Side-chain replacements in a minibinder against a Nocardia DUF4262 protein

The site on this target, a DUF4262 domain-containing protein from Nocardia, posed a mixed chemical problem. Nonpolar side chains from a helix and a neighboring loop lay beside exposed backbone groups, with charged residues close by. A binder covering such a surface has to displace water from the oily parts while compensating any polar group that it buries. The binder here was a minibinder of 82 residues.

Target sequence: MNTSDCMCVVCHDYGDRADMHPGDQKLVDNVGEFGWGVLSIPASDTSGPWAFTVGLWHSFRVPEVALFGISPENAMAMLNLVGGQVAAGARLHVDQRIDGVLPADYQMTLRPITEPWRRPFFGTAIRYYRATVEWPVLQCVWPDRSHRFPGEPGFSPELEQKQPRLELTPDEHPQDGWTAYREEWVEWAEGQR

Starting binder sequence: MEIIKVNGLEVELRLLPGKSEEDPEVKEALEKLKEDFKSMSEEEMIEAAKAFAEKFKVPVALFLLDDEADEPVFSVVKANIN

All structures and binding outcomes described here were predicted by a model, not measured. Each candidate carried one replacement and was compared with the parent, meaning the best design up to that point.

The first candidate carried L16->S, in a binder loop, and gave a large predicted loss. Leucine had rested against L81 on a target helix, whereas the serine variant could not be placed on the target with confidence. Serine is short and polar, so it probably left that nonpolar side chain uncovered. The starting design remained the parent.

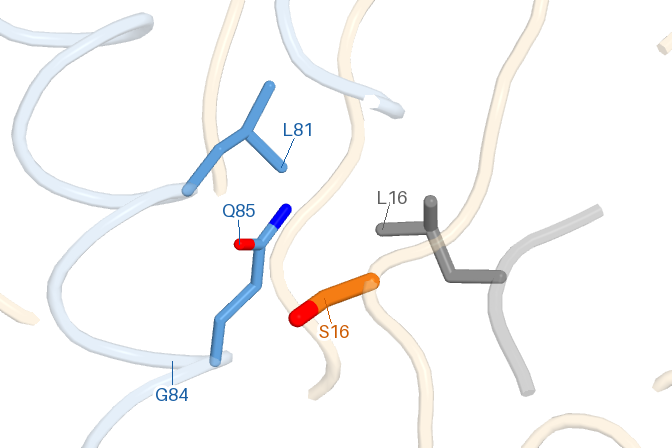
L16->S near target L81, G84 and Q85, with the old side chain in gray, the new one in orange and target residues in blue. Here and below, any dashes link polar atoms that lie close in one sampled model; only those that persist from model to model count as bonds in the text.

F63->W, on the binder's third strand, was computed to be strongly unfavorable. Phenylalanine had lain against V101, L102 and P103, a nonpolar stretch of target loop. Tryptophan is also aromatic, but its double ring is larger and includes a polar NH, and it may not have fitted the same space. The model gave no reliable complex in which to check this.

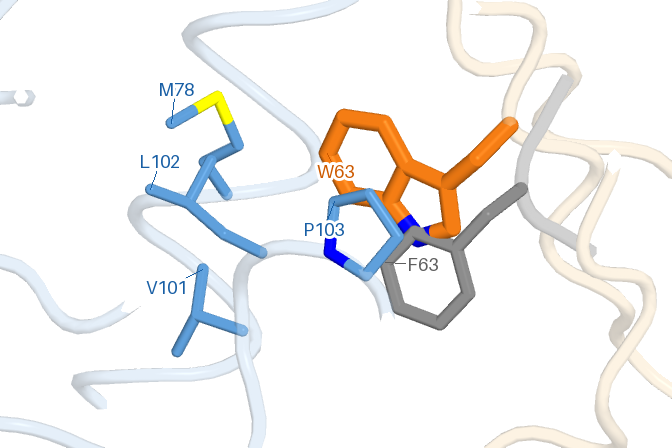
F63->W with target M78, V101, L102 and P103.

With E12->D, on the second strand, the design ranked far worse than the parent. Glutamate had formed a hydrogen bond to the backbone of target A104, and with aspartate the binding arrangement became uncertain. The two acids have the same charge and differ by one methylene group, which suggested that reach mattered. A backbone partner has little freedom to move toward a shortened side chain.

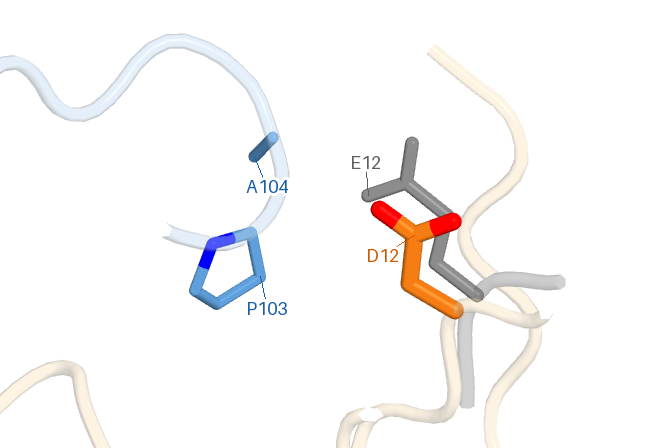
E12->D beside target P103 and A104.

On the same strand, R14->S was predicted to be strongly deleterious. Arginine had made hydrogen bonds to the backbone of target G100 and L102, a role suited to its guanidinium group, which can donate to neighboring carbonyl oxygens at once. The serine variant had no dependable position on the target. Its hydroxyl can also donate, but probably sat too close to the binder's own backbone to span the gap.

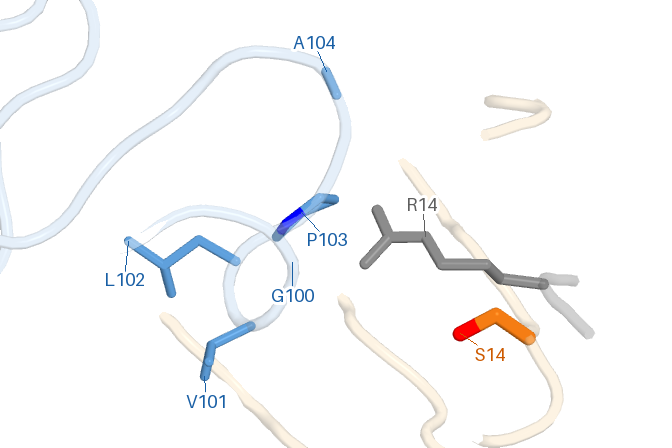
R14->S alongside the target loop from G100 to A104.

The loop replacement V73->Y made the design less likely to bind, by the model. Valine had nestled against target M78 and L102, where the helix and loop came together, and no trustworthy contacts could be read for tyrosine. A long ring ending in a hydroxyl was plausibly a poor match for a space that had held a compact, nonpolar group.

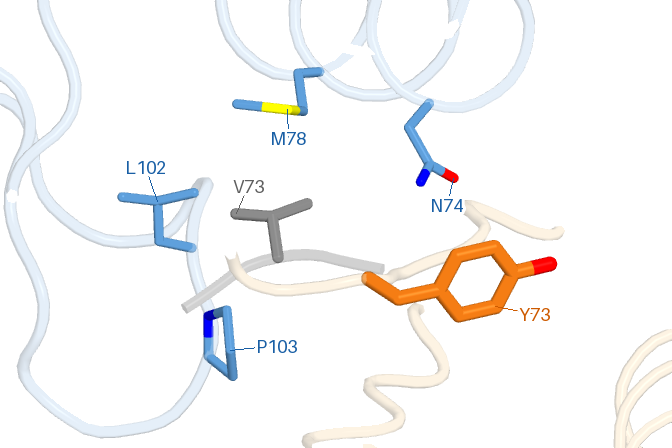
V73->Y laid onto the parent's pose, with target N74, M78, L102 and P103.

L65->N, on the third strand, was predicted to be roughly neutral. Leucine had leaned on target R145, while asparagine only grazed it, and elsewhere binder M1 came into contact with target A104. Either the leucine contact contributed little or the new contact made up for it. With no clear advantage, the replacement was not carried forward.

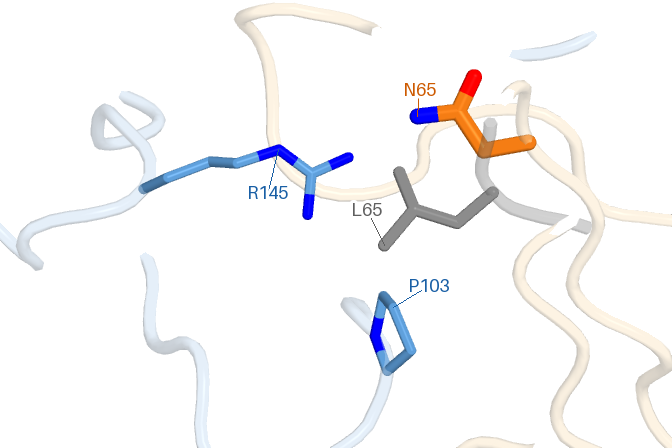
L65->N with target P103 and R145.

A large predicted loss followed from R14->M. Methionine retains much of arginine's length and flexibility, but its side chain cannot donate the hydrogen bonds that had gone to target G100 and L102, and the model did not settle on a complex. Read alongside the serine result, this suggested that length alone was insufficient and that the polar, charged tip was needed.

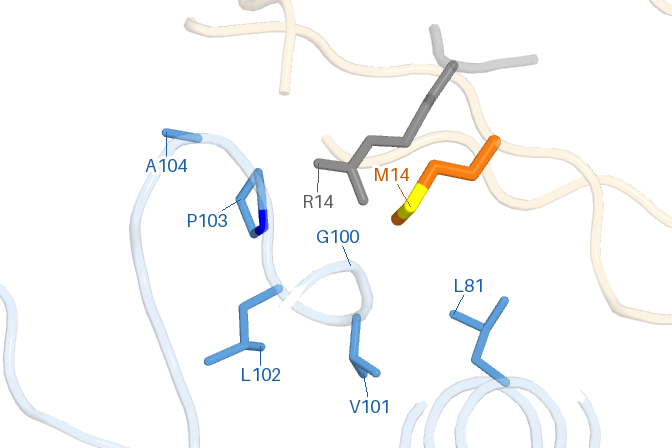
R14->M with target L81 and the loop from G100 to A104.

R14->V also ranked far worse. Valine is branched near the backbone and generally sits well in a strand, yet its side chain offered nothing to the target carbonyls that arginine had engaged. The variant's placement was unreliable. Any benefit to the binder's own fold apparently could not pay for the missing hydrogen bonds.

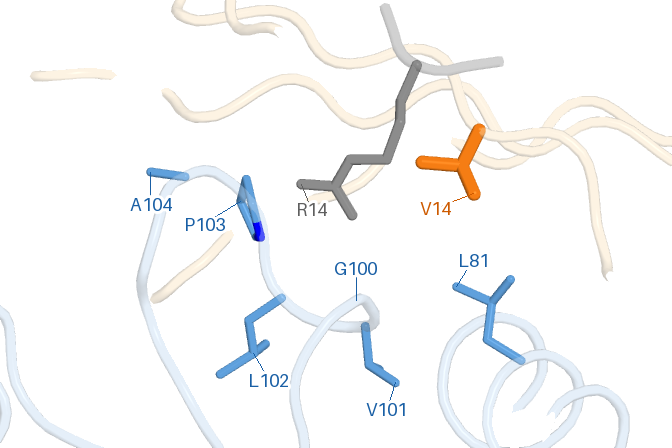
R14->V with target L81, G100, L102 and neighboring loop residues.

In the loop preceding the binder's fourth strand, P72->Y was computed to be highly unfavorable. Proline had been tucked against target Y106, P143 and R145, and the tyrosine variant yielded no credible bound arrangement. Proline both presents a small nonpolar ring and restricts the backbone, so tyrosine may have crowded the site, loosened the loop, or done both.

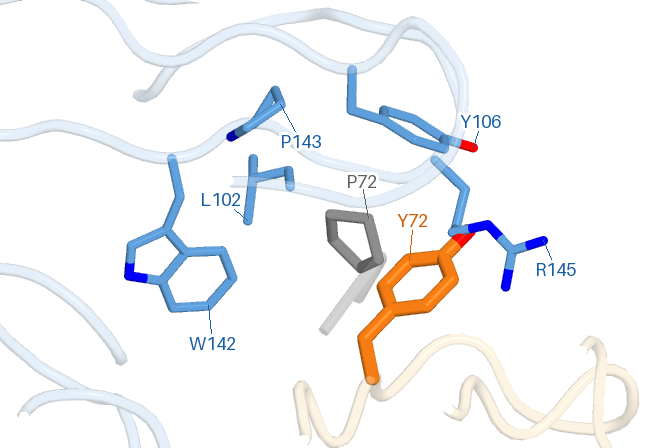
P72->Y laid onto the parent's pose, with target L102, Y106, W142, P143 and R145.

P72->I gave a clear predicted loss, though a smaller one than tyrosine had. Proline's fit against target Y106, P143 and R145 again gave way to an uncertain complex. Isoleucine is nonpolar and less bulky than tyrosine, so the result hinted that hydrophobicity could not stand in for the shape or stiffness of the proline ring.

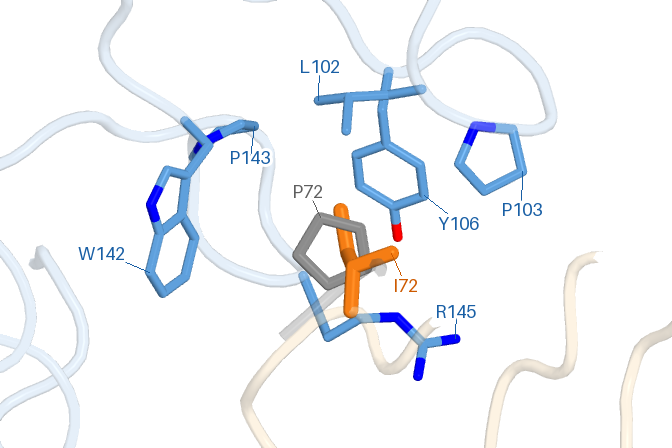
P72->I among target L102, P103, Y106, W142, P143 and R145.

The candidate with F63->Q was much less likely to bind, according to the model. It put a flexible, polar amide where a phenyl ring had covered target V101, L102 and P103, and it could not be positioned reliably. Since tryptophan had also fared badly, this position seemed to require both a nonpolar surface and a particular size.

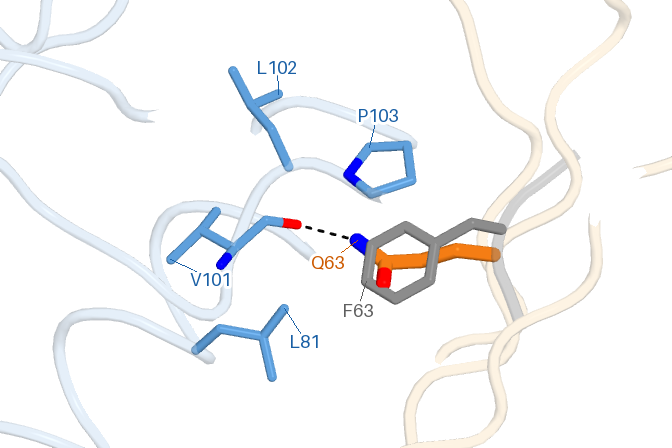
F63->Q with target L81, V101, L102 and P103.

R14->Y was predicted to be severely deleterious. Tyrosine is long and can donate a hydrogen bond, but a neutral hydroxyl on a rigid ring probably could not reproduce arginine's hold on the backbone of target G100 and L102. As with serine, methionine and valine, no convincing complex emerged. The starting design was still the parent.

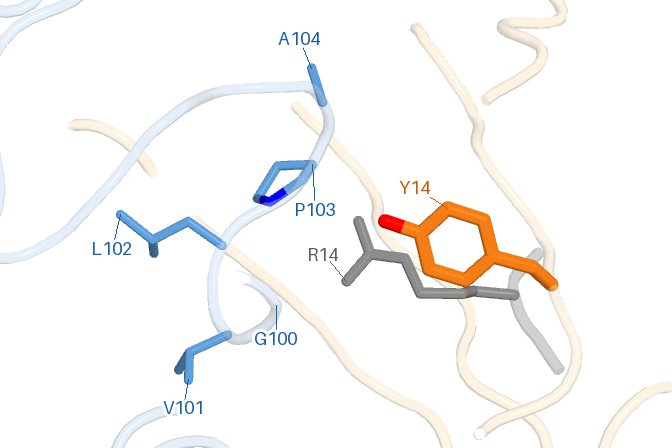
R14->Y laid onto the parent's pose, beside target G100 to A104.

F74->L, on the fourth strand, produced a clear predicted gain. Both residues made a hydrogen bond through their backbone to target N74, so the contact at this position did not explain the result. The differences appeared nearby, where binder V73 now touched target P103, binder V76 met target M78, and binder K78 reached target N80. The smaller side chain may have let the strand and its preceding loop settle more favorably against the target. This candidate became the parent.

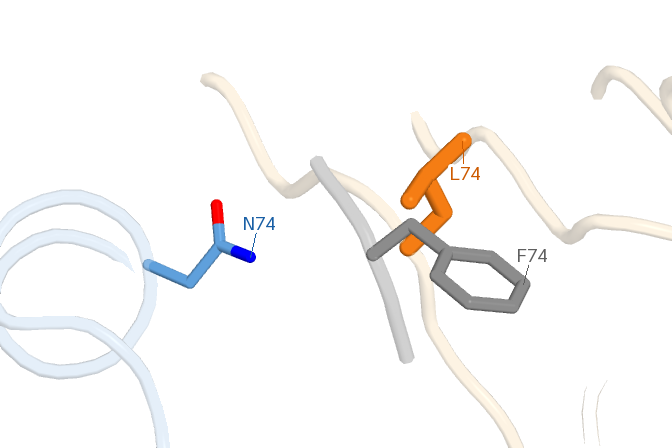
Binder F74->L beside target N74.

Made on that parent, V73->W ranked far worse. Valine had been in contact with target L102 and P103, and with tryptophan the model lost confidence in how the proteins met. Tyrosine had been unfavorable here in the earlier background, so the simplest reading was that the space could not accept a large aromatic ring. Valine was retained.

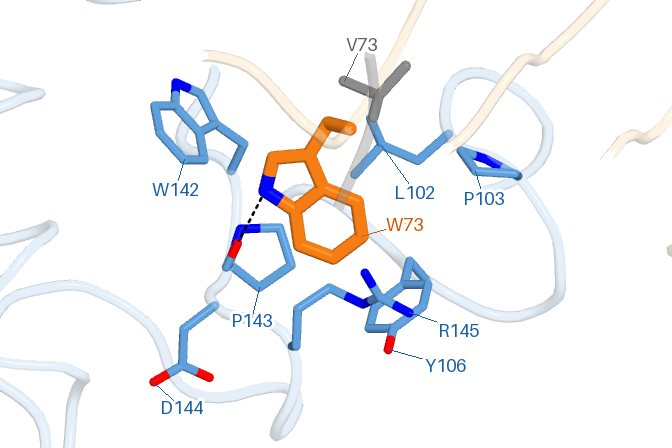
V73->W with target L102, P103, Y106 and W142 to R145.

K78->L, farther along the fourth strand, was computed to be strongly favorable. Lysine had lain against target N80 and L81, whereas leucine contacted target A77 and L81, nonpolar residues about one helical turn apart. Leucine probably covered this patch better, without the cost of holding a charged amine near an oily surface. A salt bridge between binder E10 and target R145, seen in the starting design but absent from the parent, also returned and may have contributed. The replacement was carried forward together with F74->L.

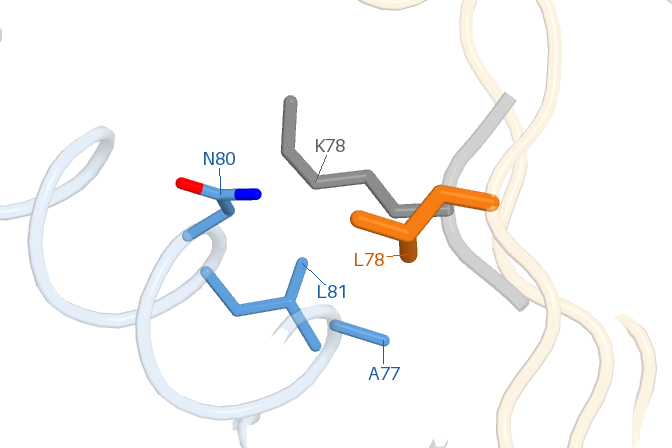
K78->L against target A77, N80 and L81.

On the updated parent, P72->M brought a large predicted loss. Methionine kept proline's contacts with target Y106, W142 and P143 and added target L102 and R145, while binder V73 picked up target N74. However, the adjacent binder residue E71 lost its contacts with target W142 and L159. Removing proline may have altered the loop's shape or made it costlier to order, an inference consistent with the tyrosine and isoleucine results. A side chain that touched more of the target did not make a better design, and the replacement was dropped.

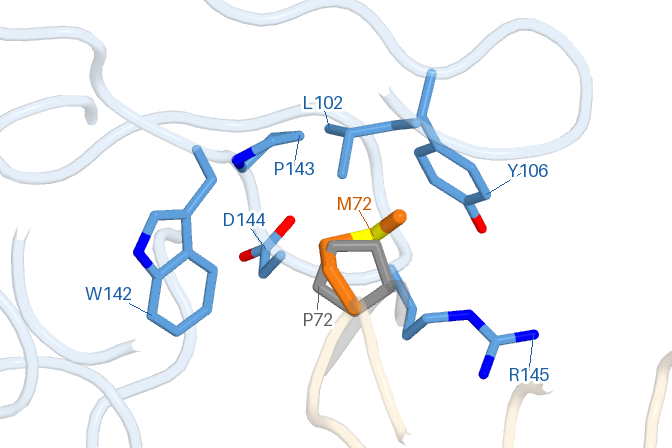
P72->M with target L102, Y106 and W142 to R145.

The best design overall was therefore F74->L/K78->L, which ranked far better than the start and had a confidently predicted interface.

Final binder sequence: MEIIKVNGLEVELRLLPGKSEEDPEVKEALEKLKEDFKSMSEEEMIEAAKAFAEKFKVPVALFLLDDEADEPVLSVVLANIN

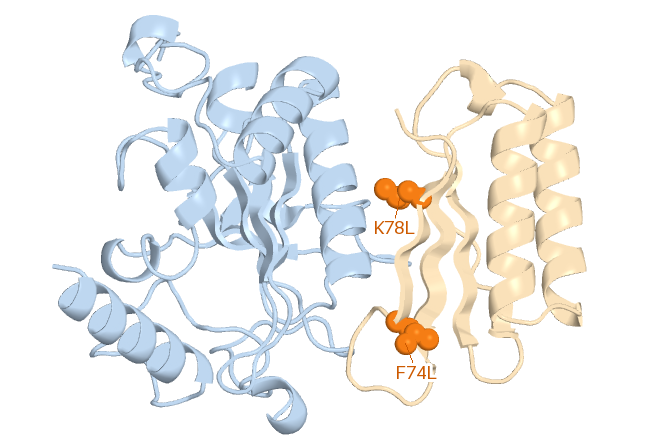
The whole final complex, with the target in pale blue, the binder in pale orange and the side chains from F74->L/K78->L as orange spheres.

For this target, the predictions favored a binder that met the loop from G100 to A104 with both hydrogen bonds and nonpolar cover. On the binder, that meant arginine at 14 and glutamate at 12 to reach the target backbone, and phenylalanine at 63 to lie over target V101, L102 and P103. Along the target helix, they favored leucines at binder positions 16 and 78 around target L81. Leucine was also preferred to phenylalanine at binder position 74, whose backbone, like that of binder V76, bonded to target N74. In the binder loop before that strand, the preference was for proline at 72 and a compact valine at 73, while position 65 on the third strand accepted either leucine or asparagine.

The predictions argued against shortening the acid at binder position 12, giving up arginine at 14 or proline at 72, and placing larger rings at 63 or 73. They also disfavored the polar or charged side chains examined at 16, 63 and 78, where the binder faced nonpolar target surface.